The starting design is a 64-residue minibinder that lies against a DUF3368 domain-containing protein from Methanosarcina barkeri.

Target sequence: MENVTTKILDNTFISACVIDINSKDLIKVCNKKYSLVASHVVYKESLDYSDKELMNKCYEKIIIVDMTNSEKYNELLEYLKNRFPNLHEGELSAFLVALLGYELKGKSYYYITDDQRMRISIQKIKQDKLFIQKLGAAISNFNYSGTIGIIKRLSMGKLLDTDDLKQIINDLENGSFYLSPALIEYLRNES

Starting binder sequence: MTKKEKVLNKLRKLKPGEETVFDGVDDEILNAIDSDKYDVKILDLEKGPDGKLIDDAIIQARPR

Predicted starting complex, target first:
Amino acid sequence: MENVTTKILDNTFISACVIDINSKDLIKVCNKKYSLVASHVVYKESLDYSDKELMNKCYEKIIIVDMTNSEKYNELLEYLKNRFPNLHEGELSAFLVALLGYELKGKSYYYITDDQRMRISIQKIKQDKLFIQKLGAAISNFNYSGTIGIIKRLSMGKLLDTDDLKQIINDLENGSFYLSPALIEYLRNES
Amino acid sequence: MTKKEKVLNKLRKLKPGEETVFDGVDDEILNAIDSDKYDVKILDLEKGPDGKLIDDAIIQARPR
């Protein structure tokens, strides 16, 4: 049986899919290609961003994972909250769900984040002695995806057509998500 | 010309303030990009704990 890739969603991806991109149900499209997971913290935080009914309908396609029964998760989360106090707990929780998914669930989880502060922090975490000691190759090999890359993967898989991409680009340009000219050009190239 | 050579050639031609996007980027290409010279932003990367790419990467790159 072919393994379905599991993507761990952060608030930036969910907000883009639910609030900025209104021409297409992008979460539903993603779920045709990926298994979608969010930490319970991201779920709780996302209810503050939008209409709770709309957000809960979005979560019908997203598996909510709570790792608070893991001492390793709790220890690392508290450490990260102290080291990176300016990051939202949702970002840290999602990162840890992705990082620990193999050890705790036997699955490789692939993190999605567009938050530049979180991305910079991950590079620092990859050099952090505690994380290197406790996680070894898992932290050194850790990386992530972004919303634009996921949209392009959906297009490459023919889950989004040319008209879908035009509308999505328009939605993103009118929303709070920044698109550089190079990213727009890349998205407009048909796969 | 190999994919790696095409990527590196395109990178060398970038002027300050320019950026480009590459897909089909495997580990060999990722390791060949000089991280001191280029700022690489990951658009999609699926690497397992063993360090193996599950799918070739999509990246955005620009001179530092």
């Amino acid at each position: 049986m072919e393994n379905v890739t599991t993507k761990i969603l952060d608030n930036t991806f969910i907000s883009a899919c639910v609030i900025d991109i209104n021409s297409k149900d992008l979460i539903k499209v993603c779920n045709k290609k990926y298994s979608l997971v969010a930490s319970h913290v991201v779920y709780k935080e996302s209810l503050d961003y939008s209409d709770k009914e709309l957000m809960n309908k979005c979560y019908e396609k997203i598996i909510i994972v709570d790792m608070t029964n893991s001492e390793k998760y709790n220890e690392l989360l508290e450490y990260l909250k102290n080291r990176f106090p300016n990051l939202h707990e949702g970002e840290l929780s999602a990162f840890l769900v992705a990082l620990l998914g193999y050890e705790l669930k036997g699955k490789s989880y692939y993190y999605i984040t567009d938050d530049q502060r979180m991305r910079i922090s991950i590079q620092k975490i990859k050099q952090d002695k505690l994380f290197i000691q406790k996680l070894g190759a898992a932290i050194s090999n850790f990386n992530y995806s972004g919303t634009i890359g996921i949209i392009k993967r959906l297009s490459m898989g023919k889950l989004l057509d040319t008209d879908d991409l035009k509308q999505i680009i328009n939605d993103l340009e009118n929303g709070s998500f920044y698109l550089s000219p190079a990213l727009i050009e890349y998205l407009r190239n048909e796969s | 010309m190999t994919k790696k050579e095409k990527v590196l050639n395109k990178l060398r031609k970038l002027k300050p303030g320019e950026e480009t996007v590459f897909d089909g980027v495997d580990d060999e290409i990722l390791n060949a990009i000089d991280s001191d010279k280029y700022d690489v932003k990951i658009l999609d990367l699926e690497k397992g704990p063993d360090g193996k790419l599950i799918d070739d990467a999509i990246i955005q790159a620009r001179p530092r």

The binder's second strand makes backbone hydrogen bonds to target Arg119 and Gly146. The long loop after it reaches target Lys7, Tyr110 and Arg153, while the first and third strands rest near target Leu183 and Tyr186.

Every structure here, and every gain, loss or lack of change, is computed rather than measured. Each trial is compared with the reference, the best design up to that point.

Problem: Binder Asp23 lies against target Met156 and Tyr186 and hydrogen-bonds to the tyrosine. What does Asp23Leu do?

Solution: The modelled interaction gets much weaker, and the binder has no reliable placement. Leucine is similar in size but cannot accept the tyrosine's hydrogen bond, which may explain the loss.

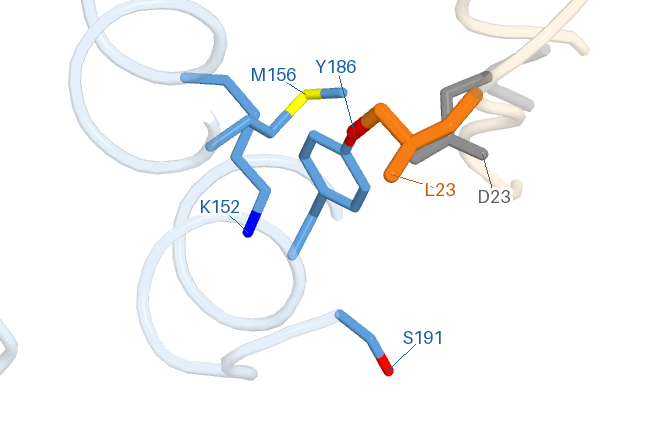
Asp23Leu near target Met156 and Tyr186, with the old side chain gray, the new one orange and target residues blue. Dashes in these pictures mark polar contacts in a single prediction; a bond that most other predictions lack is treated as absent in the text.

Problem: Binder Leu43 touches target Leu183 and pairs backbone to backbone with target Gly146. How does Leu43Tyr fare?

Solution: Predicted affinity falls sharply, and the pose becomes uncertain. A large ring with a polar tip may fit poorly where the backbones come so close.

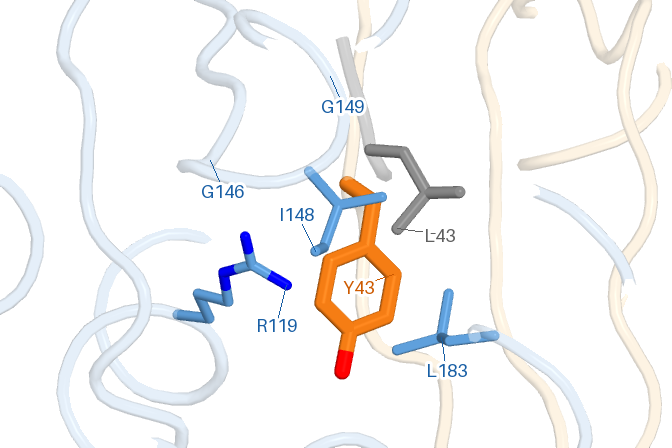
Leu43Tyr beside target Gly146 and Leu183.

Problem: Binder Glu46 forms a salt bridge with target Lys7 and touches target Tyr110, while binder Ile58 rests on target Lys152, Arg153 and Tyr186. What comes of Glu46Trp/Ile58Trp?

Solution: This variant is predicted to bind far worse, with no dependable pose. Lost charge pairing or added bulk could be responsible.

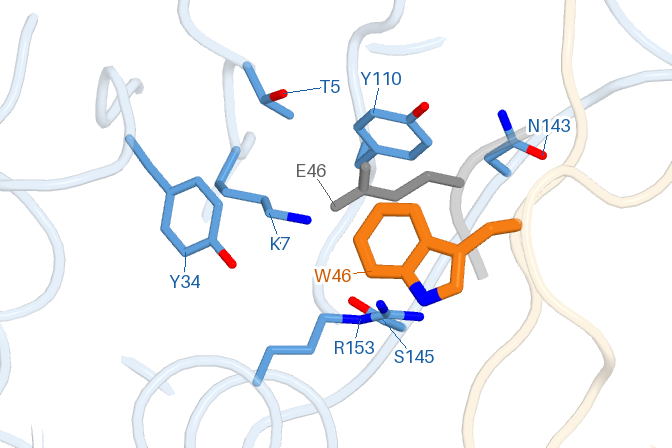
Glu46Trp near target Lys7 and Tyr110.

Problem: Binder Asp55 makes a salt bridge with target Arg153, which binder Ile58 also touches, along with target Lys152 and Tyr186. What about Asp55Lys/Ile58Glu?

Solution: The pair is predicted to be very harmful, leaving the docking unresolved. Lysine may repel the arginine, and glutamate gives up hydrophobic packing, but their effects cannot be separated.

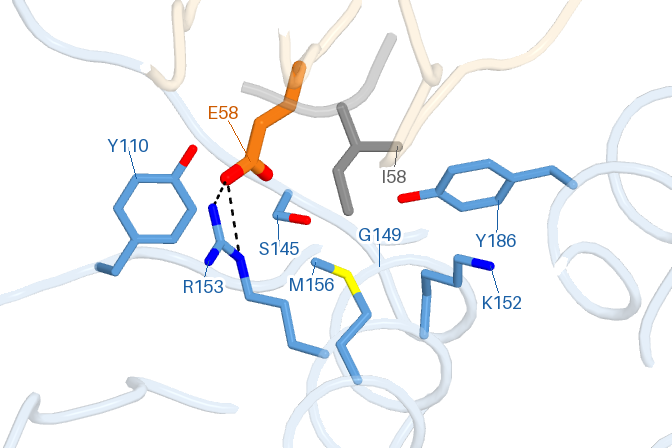
Ile58Glu among target Lys152, Arg153 and Tyr186.

Problem: Binder Asp44 forms salt bridges with target Lys7 and Arg153, hydrogen-bonds to target Ser145 and touches target Gly149. Binder Gln60 hydrogen-bonds to target Ser180 and meets target Leu183. What follows from Asp44His/Gln60Asn?

Solution: Predicted affinity rises, and this becomes the reference. His44 lies against target Ser145, Gly149 and Arg153, hydrogen-bonding to the arginine, while Asn60 only grazes target Leu183. Binder Leu45 gains a backbone hydrogen bond to target Ser145, and binder Asp55 loses its salt bridge. Closer strand contact may outweigh the lost charge pairs, though neither replacement can be credited alone.

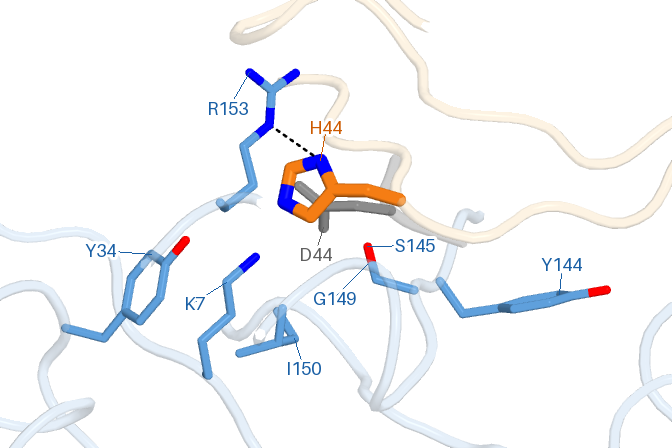
Asp44His beside target Ser145, Gly149 and Arg153.

Problem: Binder Asp23 still touches target Met156 and hydrogen-bonds to target Tyr186. How does Asp23Lys compare?

Solution: It is expected to be a much weaker binder and finds no convincing pose. Like leucine, lysine probably cannot replace aspartate as an acceptor, and it brings positive charge near target Lys152.

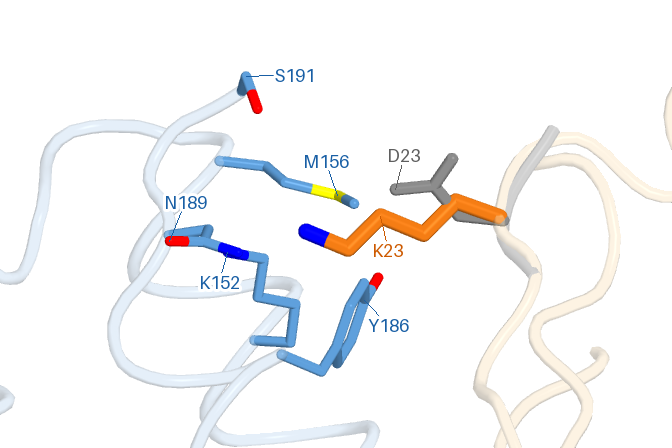
Asp23Lys, overlaid on the reference pose, near target Lys152, Met156 and Tyr186.

Problem: Binder Glu19 hydrogen-bonds to target Ser180 and lies on target Ala182, while binder Asp55 touches target Arg153. What is the effect of Glu19Ser/Asp55Ile?

Solution: The modelled interaction weakens greatly, and the placement is doubtful. Serine may be too short to reach its partner, and isoleucine removes a negative charge beside the arginine.

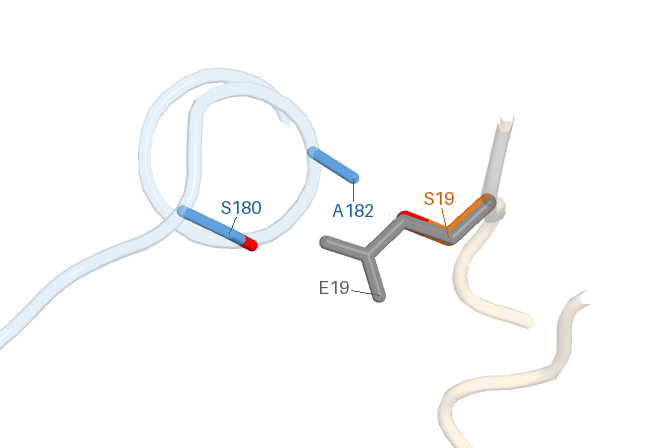
Glu19Ser, overlaid on the reference pose, near target Ser180 and Ala182.

Problem: Binder Leu43 meets target Gly146 and Leu183, and binder Asp50 just brushes target Asn141. What happens with Leu43Ile/Asp50Ala?

Solution: Predicted affinity drops steeply. Ile43 keeps leucine's contacts and adds target Ile148, while Ala50 skims target Tyr102 and Asn141. Elsewhere, binder Val21 reaches target Leu183 and binder Asp23 forms a salt bridge with target Arg153. However, binder Glu19 loses its hydrogen bond, and binder Ile54 and Asp55 leave target Tyr110 and Arg153, respectively. The binder may have shifted, but this mixed exchange does not clearly explain so large a loss.

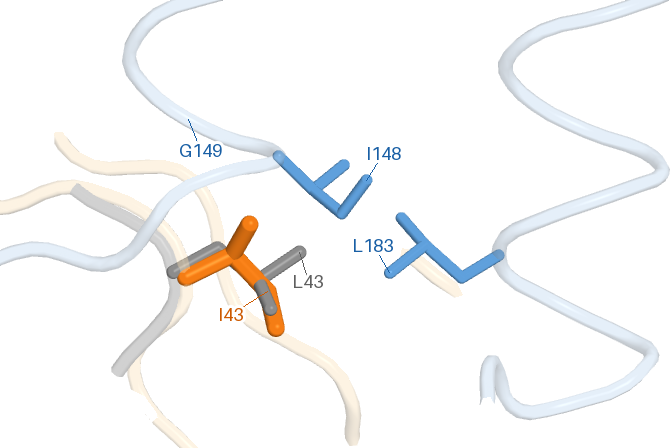
Leu43Ile beside target Ile148 and Leu183.

Problem: Binder Glu19 reaches target Ser180 and Ala182. What does Glu19Asn do on its own?

Solution: The variant is predicted to bind much worse. Asn19 hardly reaches either residue and makes no hydrogen bond to the serine, suggesting that polarity is not enough without glutamate's length or charge.

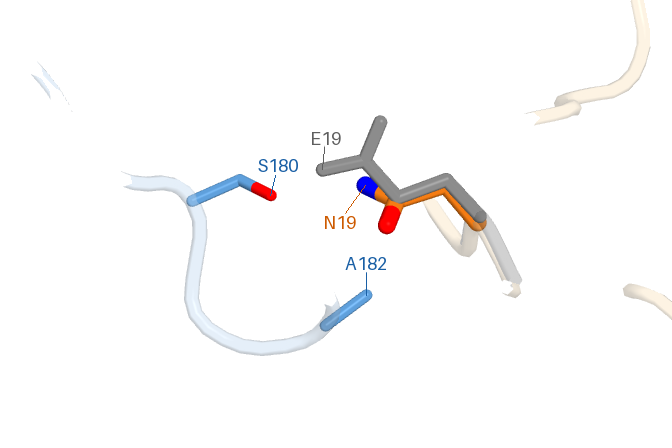
Glu19Asn near target Ser180 and Ala182.

Problem: Binder Thr20 grazes target Ala182. Binder His44 touches target Ser145 and Gly149 and hydrogen-bonds to target Arg153. How does Thr20Ile/His44Ala fare?

Solution: The modelled interaction gets stronger, and both replacements enter the reference. Ile20 has no lasting target contact, while Ala44 sits against target Gly149 and Arg153. Binder Glu46 and Asp55 gain salt bridges to that arginine, and binder Ile58 loses touch with it. Alanine may leave room for these pairings, and isoleucine may stabilize its own strand, but their shares are unknown.

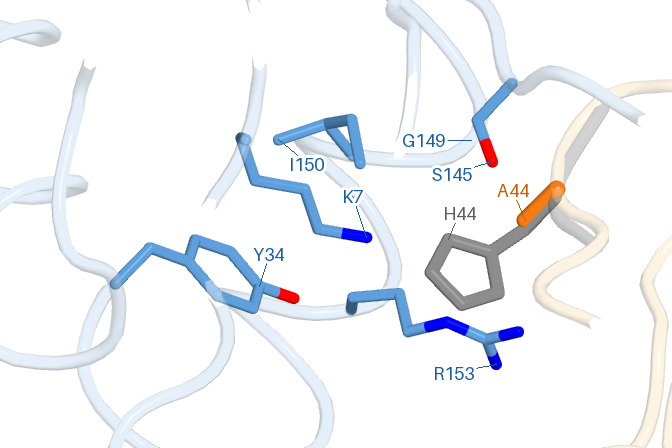
His44Ala beside target Gly149 and Arg153.

Problem: With binder Glu19 still hydrogen-bonded to target Ser180 and resting on target Ala182, what does Glu19Tyr bring?

Solution: It is predicted to be strongly harmful. Tyr19 touches target Ser180 but loses the hydrogen bond and the alanine contact. Since both shorter and bulkier neutral residues fare poorly, the site seems to favor a carboxylate on a flexible arm.

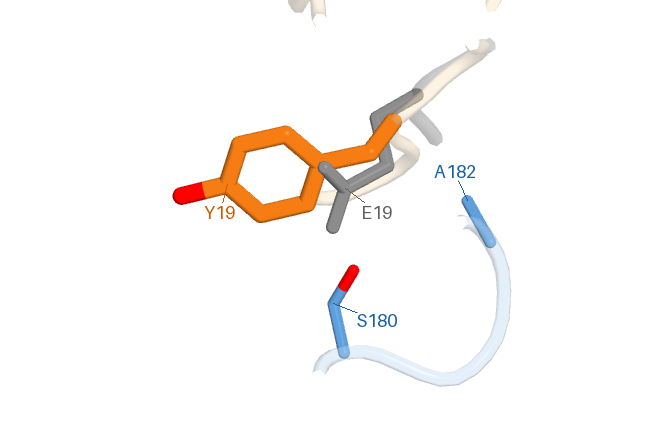
Glu19Tyr near target Ser180 and Ala182.

Problem: Binder Leu45 lies on target Asn143 and bonds through its backbone to target Ser145, while binder Ile58 touches target Lys152 and Tyr186. What results from Leu45Phe/Ile58Val?

Solution: A far weaker binder is expected, with no trustworthy pose. Both positions stay hydrophobic, so shape may matter at one or both.

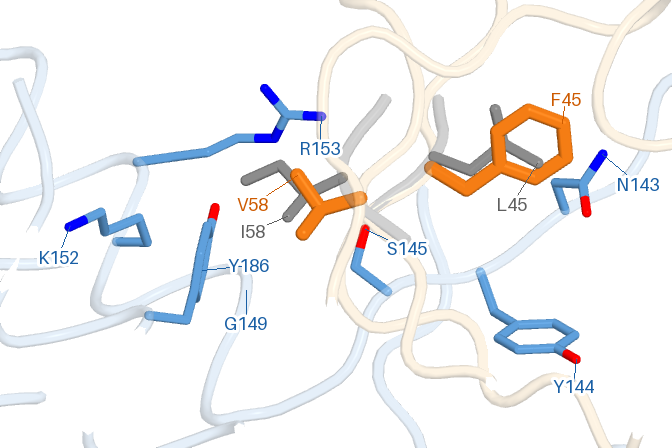
Leu45Phe/Ile58Val with target Asn143, Ser145, Lys152 and Tyr186.

Problem: Binder Ala44 sits against target Gly149 and Arg153, and binder Gly48 brushes target Tyr110 and Asn141. What about Ala44Pro/Gly48Tyr?

Solution: Predicted affinity falls a long way, and the docking is unclear. Proline lacks a backbone NH and may distort the strand, while the loop may need glycine's flexibility.

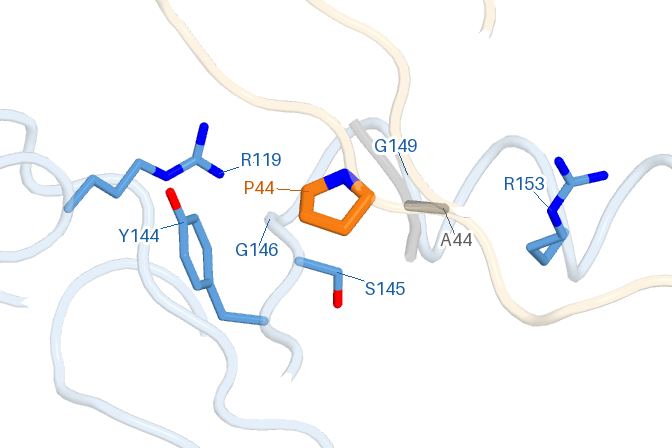
Ala44Pro near target Ser145, Gly149 and Arg153.

Problem: Binder Glu46 forms salt bridges with target Lys7 and Arg153, hydrogen-bonds to target Ser145 and touches target Tyr110. Binder Lys47 skims target Tyr110, Asn141 and Asn143. What does Glu46Gly/Lys47Pro do?

Solution: The modelled interaction gets far weaker, without a settled pose. Glycine removes all of glutamate's side-chain contacts, a plausible cause, though proline could also reshape the loop.

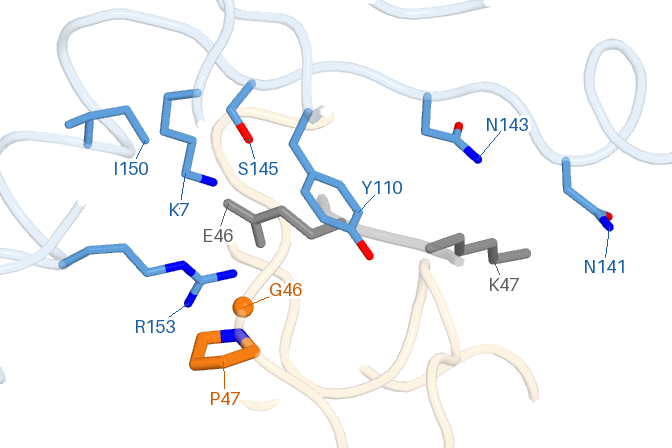
Glu46Gly/Lys47Pro, overlaid on the reference pose, near target Lys7, Tyr110 and Arg153.

Problem: Binder Asp23 meets target Met156 and Tyr186, and binder Leu45 meets target Asn143 and Ser145. How does Asp23Ile/Leu45Ser turn out?

Solution: It is predicted to bind far worse and cannot be placed reliably. Losing aspartate's hydrogen bond may be enough, as the earlier trials suggest, so serine's effect remains open.

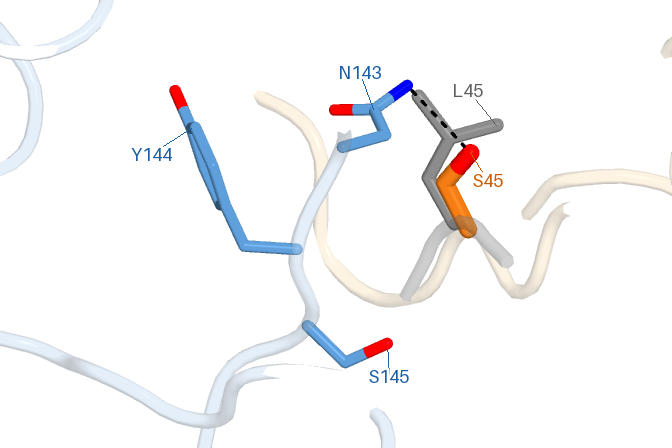
Leu45Ser beside target Asn143 and Ser145.

Problem: Binder Asn60 makes only glancing contact with target Leu183. What is the effect of Asn60Leu?

Solution: The replacement is predicted to be helpful and joins the reference. Leu60 only brushes target Ala182, so contacts do not explain the gain. Leucine may suit the strand, or these nonpolar surroundings, better than asparagine.

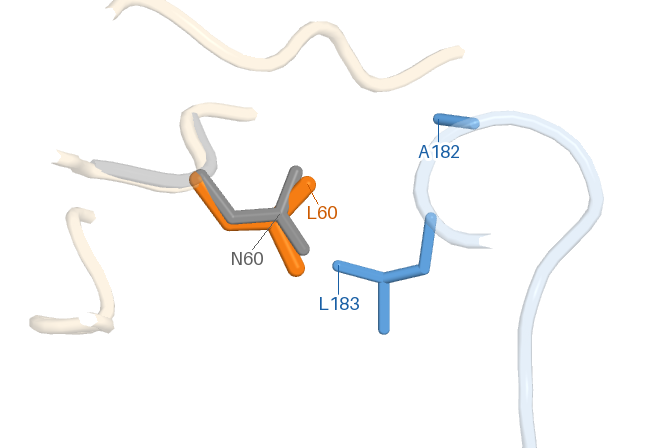
Asn60Leu near target Ala182 and Leu183.

Problem: Binder Leu45 meets target Asn143 and Ser145, while binder Glu46 engages target Lys7, Tyr110, Ser145 and Arg153. What comes of Leu45Ala/Glu46Val?

Solution: Predicted affinity falls heavily, and the pose is uncertain. Alanine offers less packing surface and valine cannot form salt bridges, so either may contribute.

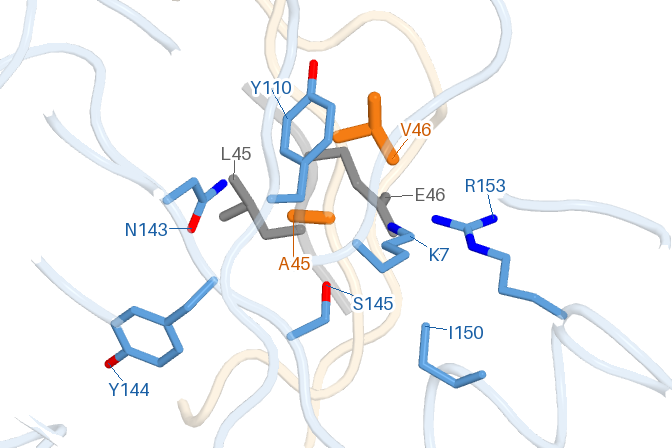
Leu45Ala/Glu46Val near target Lys7, Asn143, Ser145 and Arg153.

The best design overall carries Thr20Ile/Asp44Ala/Gln60Leu relative to the start. It is expected to be a much stronger binder, and its interface is modelled with confidence.

Final binder sequence: MTKKEKVLNKLRKLKPGEEIVFDGVDDEILNAIDSDKYDVKILALEKGPDGKLIDDAIILARPR

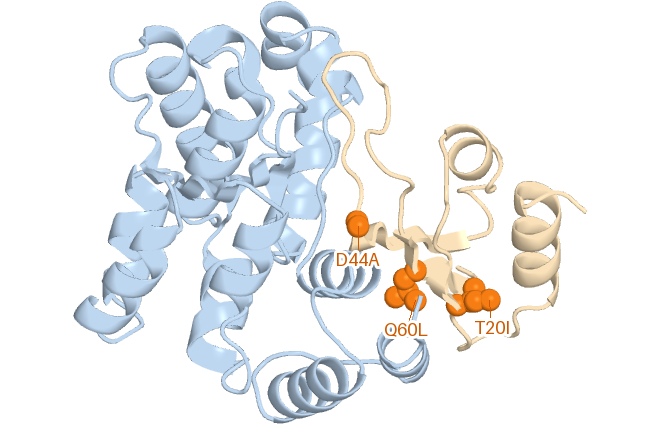
The final complex, with the target pale blue, the binder pale orange and the side chains that differ from the start as orange spheres.

Against this target, the predictions favor a binder strand whose backbone bonds to target Arg119, Gly146 and Ser145. Leucine suits binder position 43, and a small alanine works at 44, facing target Gly149. Around that strand they favor acidic side chains: binder Glu19 for target Ser180, Asp23 for target Tyr186, Glu46 for target Lys7 and Arg153, and Asp55 for that same arginine.

Binder Leu45 and Ile58 supply packing, and leucine is preferred to asparagine at 60. The evidence for positions 44, 45, 46, 55 and 58 is less direct, since they only change in pairs. The predictions argue against neutralizing or reversing the four retained acids, putting aromatic bulk at position 43 and, more tentatively, introducing proline into the contact strand or its loop.